# Fitting a nanobody to the loops of a viral NFACT protein

A phenylalanine sits in a loop of the NFACT RNA-binding domain-containing protein from Klosneuvirinae. Together with a neighbouring loop, it formed the site for a 114-residue nanobody, which a script altered one variant at a time. All structures and changes in binding described here were computed, not measured.

Target, possibly one domain of the protein: MVKEDDSYPNNKIKIGENKEENDTLVKSAKDTDIWFHLSNLPSCHVILECDKKNEATKDMIRYCAQLVKQNTKYKNFSKLKVTYTEIRNVRRTSTVGMVILKGKTNDIVI

Starting nanobody: QVQLVESGGGLVQAGGSLRLSCAASGSPVSLYINGWYRQAPGKQRELVAAIDKYGTPRYADSVKGRFTLSRDNAKNTVYLQMNSLKPEDTAVYYCNVEAERVYWGQGTQVTVSS

Predicted complex (target, then binder):
């Protein structure tokens, strides 16, 4: 079952806990939602729901990146890079839970 | 199917160094994420270092600056150089490979005396 975080009432946060949930999150997300994942390491997917009236803030982005790290076996590592981008830049593949990124991506170090 | 054999463990005094080896067979280690874990008596197994498919190593805070992870693709072997060893580093060390499933070695004992 997809995990939800209610820290930002107007920007629901969803966390995939396995490859099937990760795939479902990307499939059902809006183009303006923001996707988060560890750079080059196995990771849950985190989705921050956003729209024109409820845009992501700097604090929300850092919070979601921390959620990604905390939900992996790398939680006690420092200086991990987290990739984030709008769902419009995320393409699902034939491998469940795997995506490829097309277009602009951003990184934040946690 | 991947088989992993750790070696290089032993008894060393605090401040000393050891180099652990994880020799793999059955598939190239460079295709996968390789990790080193340790388990001290009565504690859960913890990940201390990992190297991704692109060769970038990463370290737990507890070993950063003291341990160095490297990979020799020609020998199909992953190494953990452990320097400035402390009694707290005493544990059985296991390597793993994250392929279609996670493969583990048998472990090698590291004991750091004061």
């Amino acid at each position: 079952m997809v995990k939800e975080d209610d820290s930002y009432p107007n920007n629901k946060i969803k966390i995939g806990e396995n490859k099937e949930e990760n795939d479902t999150l990307v499939k059902s997300a809006k183009d303006t939602d923001i996707w988060f994942h560890l750079s080059n390491l196995p990771s849950c997917h985190v989705i921050l729901e956003c729209d024109k009236k409820n845009e992501a803030t700097k604090d929300m982005i850092r919070y979601c990146a921390q959620l990604v790290k905390q939900n992996t076996k790398y939680k006690n590592f420092s200086k991990l890079k987290v990739t984030y981008t709008e769902i419009r830049n995320v393409r699902r593949t034939s491998t469940v839970g795997m995506v490829i990124l097309k277009g602009k991506t951003n990184d934040i170090v946690i | 199917q991947v088989q992993l054999v750790e070696s290089g463990g032993g008894l060393v005094q605090a401040g000393g160094s050891l180099r652990l080896s994880c020799a793999a067979s059955g598939s190239p280690v460079s295709l996968y994420i390789n990790g080193w874990y340790r388990q001290a008596p009565g504690k859960q197994r913890e990940l201390v270092a990992a190297i991704d498919k692109y060769g970038t190593p990463r370290y737990a805070d507890s070993v950063k600056g003291r341990f160095t992870l490297s990979r020799d693709n020609a020998k199909n072997t992953v190494y953990l150089q452990m320097n400035s060893l402390k009694p707290e580093d005493t544990a059985v060390y296991y390597c793993n490979v994250e392929a279609e499933r996670v493969y583990w070695g048998q472990g090698t004992q590291v004991t750091v005396s004061s």

Residues are numbered sequentially along each chain, not by an antibody scheme.

In the starting model, the target's F77 lay against the binder's L47, R58 and A60. Binder D61 and K64 hydrogen-bonded to target S78, and binder E98 formed a salt bridge with target K73. On the other loop, target L41 and P42 met I33 from CDR1, while target N40 met Y54 from CDR2. Each variant was built on the baseline, the best design up to that point.

## I33->L, K53->L, R58->H and Y59->V

The variant with I33->L, K53->L, R58->H and Y59->V was predicted to engage the target more strongly than the starting design. In CDR2, K53 had made no steady contact, whereas L53 rested on target N40 and shared a backbone hydrogen bond with it. Binder D52 also settled against N40 and L41, and binder D61 against F77.

H58 kept the arginine's contacts with target F77 and L80, but gave up L41 and a hydrogen bond to the S39 backbone. L33 held only P42, and position 59 stayed peripheral. A closer fit around N40 may have outweighed those losses, though no single change can be credited. All four entered the baseline.

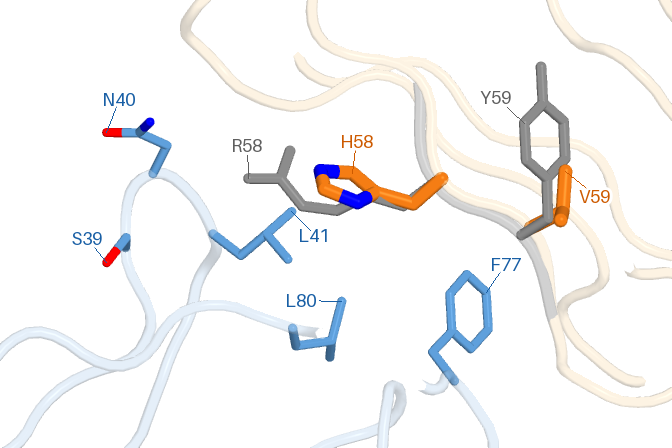
R58->H and Y59->V near target S39, N40, L41, F77 and L80, with old side chains gray, new ones orange and target residues blue. Each close-up shows one of several predicted models, with close polar atoms joined by dashes; a bond that most other predictions lack is treated as absent in the text.

## H58->S and V59->I

With H58->S and V59->I, the complex was expected to form much less readily. H58 had covered target F77 and L80, while V59 only grazed F77. The variant could not be placed reliably, but serine is plausibly too small to cover that hydrophobic pair. Both changes were dropped.

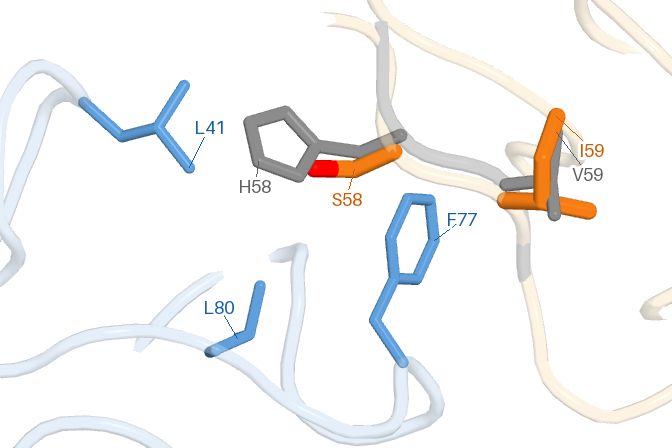
H58->S and V59->I beside target L41, F77 and L80.

## D52->F and L53->Q

The computed effect of D52->F and L53->Q on binding was strongly negative. Both original residues had touched target N40, with D52 also reaching L41. No dependable binding mode emerged, so crowding by the phenylalanine ring is only a guess.

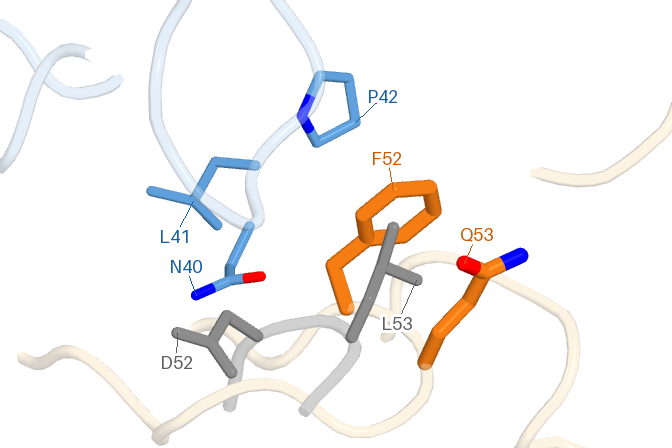
D52->F and L53->Q beside target N40, L41 and P42.

## Y54->L

The binder bearing Y54->L outperformed the baseline in the prediction. Leucine lay against target N40 just as tyrosine had, so the contacts do not explain the gain. A smaller side chain may sit more comfortably there. L54 was carried forward.

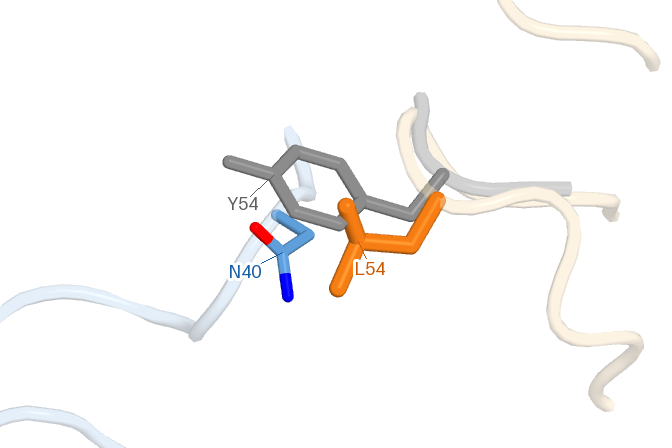
Y54->L beside target N40.

## L33->E

L33->E brought a large loss in predicted affinity. The glutamate kept the contact with target P42 and added a salt bridge to K73 and a hydrogen bond to Y74. Elsewhere, binder H58 gained contact with L41, while binder D61 no longer packed against N76.

The new bonds look attractive, but partly burying a charge means stripping away its water, and they may not have repaid that cost. L33 stayed.

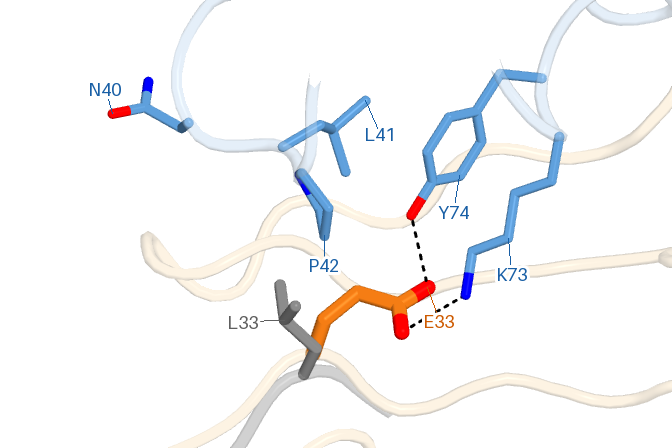
L33->E among target N40, L41, P42, K73 and Y74.

## D52->L

Relative to the baseline, D52->L was predicted to bind far worse, and its position on the target became uncertain. Leucine resembles aspartate in shape and might seem a natural partner for target L41. The result suggests that the spot beside N40 and L41 depends on something more specific, perhaps aspartate's charge.

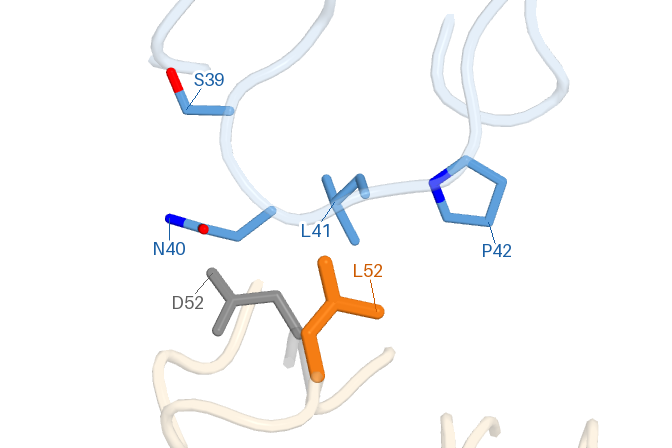
D52->L laid onto the baseline pose, near target S39, N40, L41 and P42.

## A50->P, L53->V, H58->R and V59->L

The variant with A50->P, L53->V, H58->R and V59->L engaged the target far more weakly in the model. The changes hit the binder's contacts with N40 (position 53) and with F77 and L80 (position 58), plus two residues at the fringe. Proline could have distorted the strand leading into CDR2, but without a trustworthy pose the cause remained open.

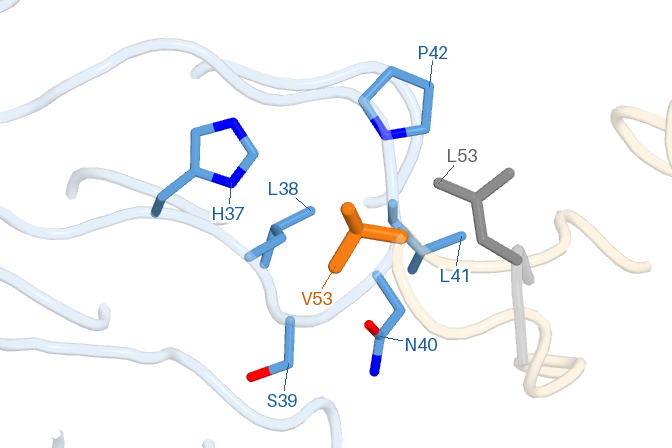
L53->V laid onto the baseline pose, near target H37, L38, S39, N40, L41 and P42.

## L33->N, A50->L, D52->R and L53->V

After L33->N, A50->L, D52->R and L53->V, the complex was expected to form far less readily. Positions 33, 52 and 53 had held the target's N40–P42 stretch, and A50 had brushed Y74 and F77. No convincing arrangement replaced those contacts. Swapping aspartate for a long, positive arginine is one suspect among several.

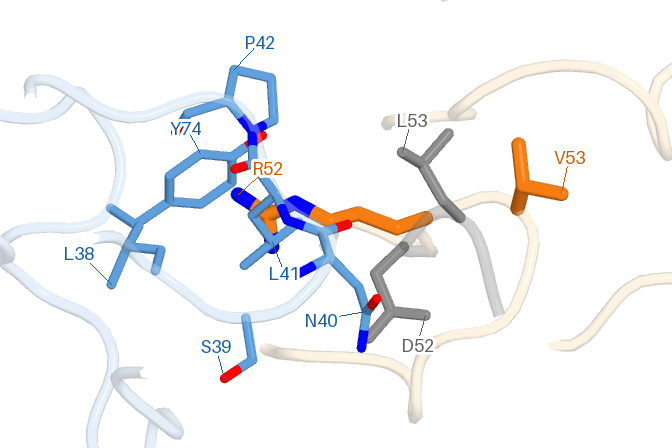
L53->V and D52->R laid onto the baseline pose, near target L38, S39, N40, L41, P42 and Y74.

## L54->F

The predicted effect of L54->F on binding was negative. Phenylalanine touched target N40, as leucine did, and found no additional partner. Since tyrosine had also trailed leucine, a bulky six-membered ring seems a poor match here. L54 remained.

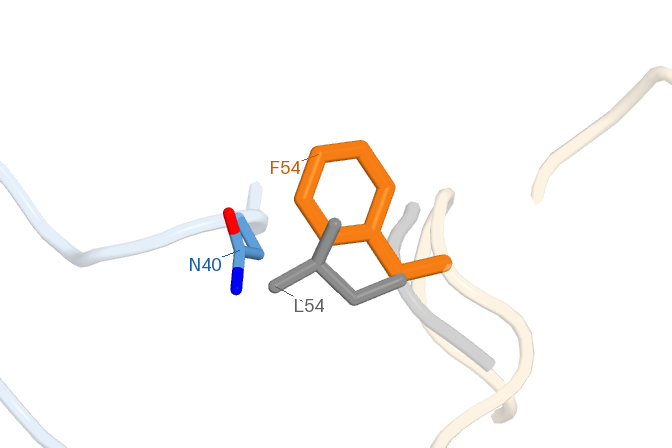
L54->F beside target N40.

## L33->V, L53->R, H58->Y and V59->Y

The binder bearing L33->V, L53->R, H58->Y and V59->Y underperformed the baseline in the calculation. V33 and Y58 each added contact with target L41, and Y59 merely skimmed F77 and S78. However, R53 lost both the packing and the backbone bond with N40. Binder D52 also let go of L41, and binder D61 stopped packing on N76 and F77. The set appeared to loosen more than it secured, and it was discarded.

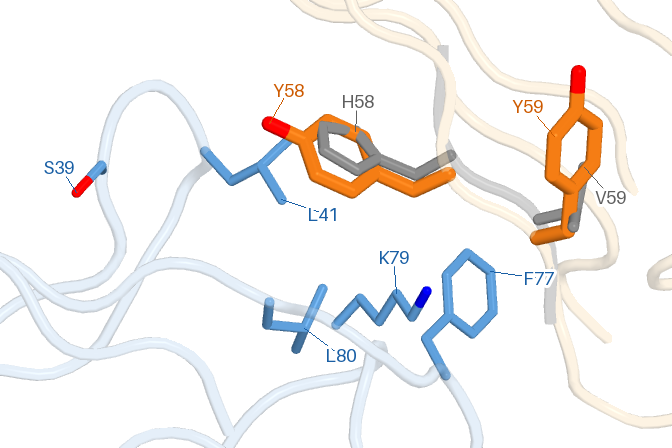
H58->Y and V59->Y near target S39, L41, F77, K79 and L80.

## L54->H

L54->H gave essentially no change in predicted affinity. Histidine took over leucine's contact with target N40, suggesting that this position need not be hydrophobic and can accept a smaller ring. The baseline kept leucine.

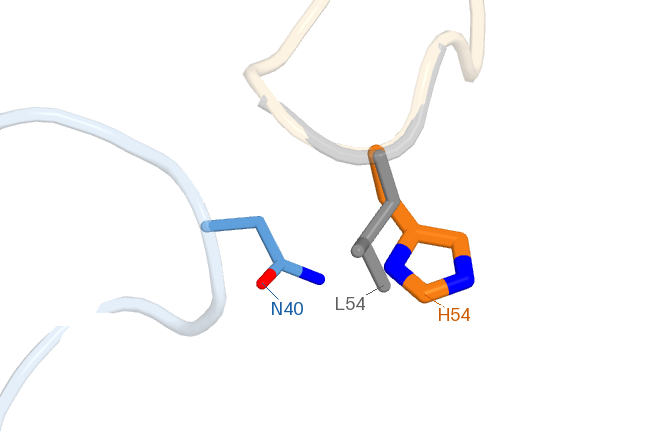
L54->H beside target N40.

## L53->H

Relative to the baseline, L53->H was predicted to bind about the same. Histidine preserved the packing and the hydrogen bond with target N40. That bond joins two backbones, which may explain why quite different side chains could support it. The change was not adopted.

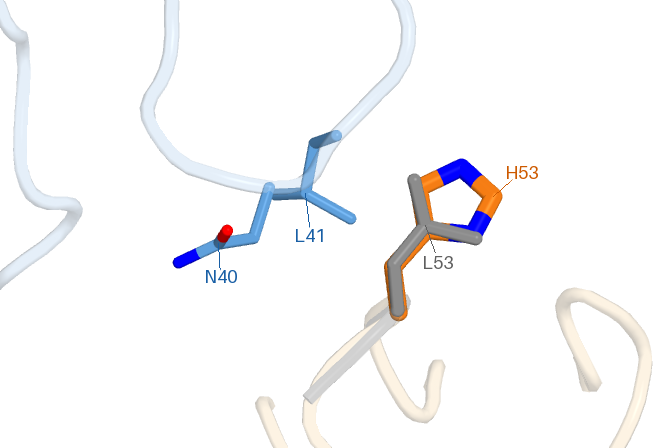
L53->H beside target N40 and L41.

## D52->Q

The D52->Q variant was modelled as engaging the target much less strongly, with no reliable pose. Glutamine is polar, but it is neutral and longer than the aspartate that had nestled against target N40 and L41. Polarity alone was apparently not enough.

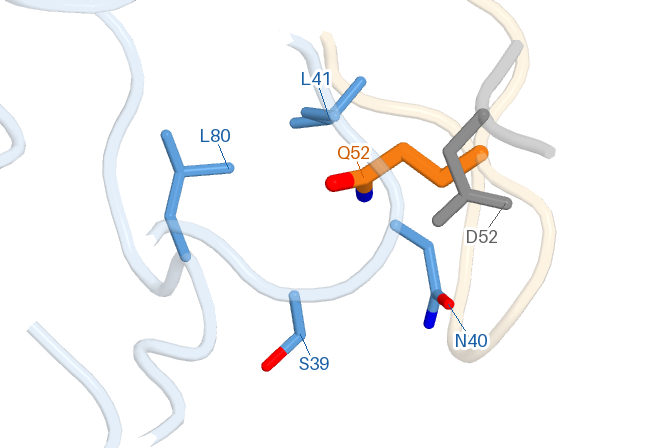
D52->Q laid onto the baseline pose, near target S39, N40, L41 and L80.

## L33->M

With L33->M, the complex was expected to form less readily. Methionine met target P42 just as leucine had, so the contacts offer no explanation. Its more flexible chain may cost more to hold in place, and L33 was retained.

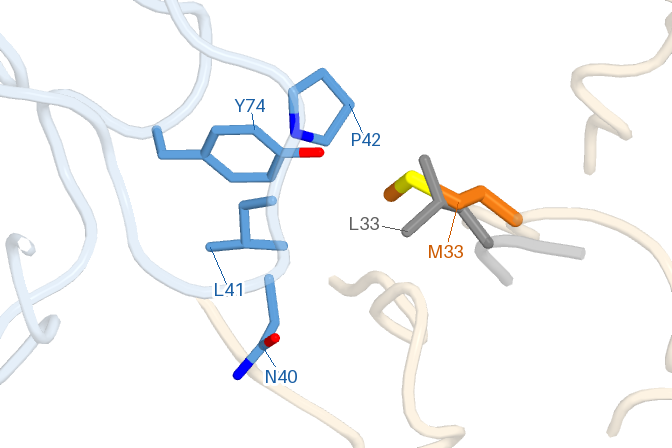
L33->M near target N40, L41, P42 and Y74.

## L53->K and L54->A

The computed effect of L53->K and L54->A on binding was positive. Both residues still touched target N40, and K53 kept the backbone hydrogen bond. The starting design also had K53 but lacked that bond, so it evidently depended on the surrounding residues.

Alanine fits the idea that position 54 needs little bulk, although the unchanged contacts cannot show which change helped. Both joined the baseline.

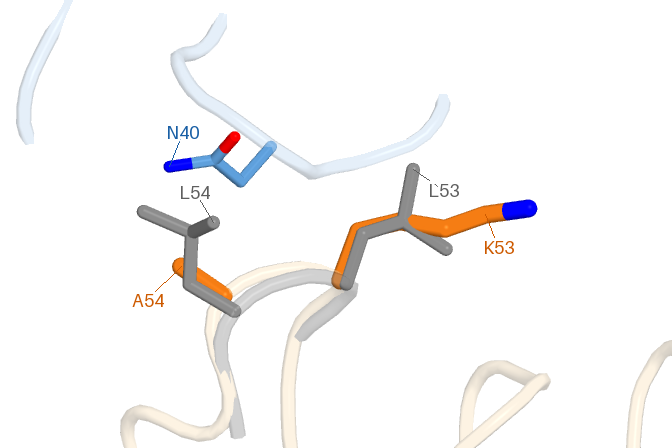
L53->K and L54->A beside target N40.

## L33->V and D52->N

The binder bearing L33->V and D52->N fell far below the baseline in the prediction. V33 touched target L41 as well as P42, and N52 kept the aspartate's contacts with N40 and L41, so nothing visible accounts for the drop. Asparagine is close to an uncharged aspartate, which again points toward charge, but valine may share the blame. Neither was kept.

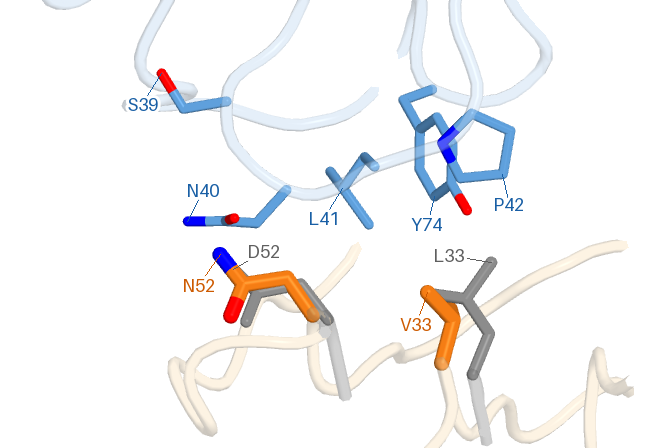
L33->V and D52->N near target S39, N40, L41, P42 and Y74.

## The final design

The best design overall came from the L53->K and L54->A variant. It was predicted to bind far better than the start, with moderate confidence in its interface. Because position 53 had returned to lysine, the net changes were I33->L, Y54->A, R58->H and Y59->V.

Final nanobody: QVQLVESGGGLVQAGGSLRLSCAASGSPVSLYLNGWYRQAPGKQRELVAAIDKAGTPHVADSVKGRFTLSRDNAKNTVYLQMNSLKPEDTAVYYCNVEAERVYWGQGTQVTVSS

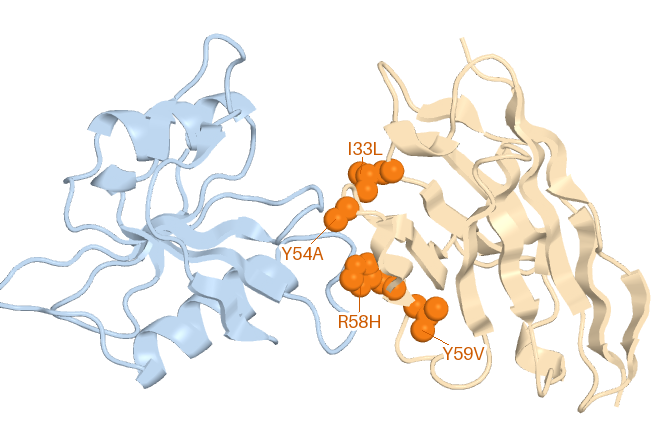
The final complex, with the target pale blue, the binder pale orange and side chains that differ from the start as orange spheres.

## What this target wants from a binder

At the target's N40–P42 loop, the predictions favored aspartate at binder position 52, where every variant with a replacement fared far worse. They favored a backbone hydrogen bond from position 53 to N40, which leucine, histidine and lysine could all supply. Position 54 did well with leucine, histidine or, alongside K53, alanine. Against P42, leucine at position 33 beat methionine and glutamate.

On the other loop, the favored design covered target F77 with L47, H58, A60 and D61, with H58 also reaching L80. Binder D61 hydrogen-bonded to N76 and S78, while binder Y37 and E98 engaged K73. Of these binder residues, only H58 was varied, and never alone, so their individual importance remains untested.

The predictions argued against replacing D52, putting glutamate at position 33, or placing phenylalanine or tyrosine at position 54. They also warned against trusting extra contacts, since even a new salt bridge accompanied a large loss in computed affinity.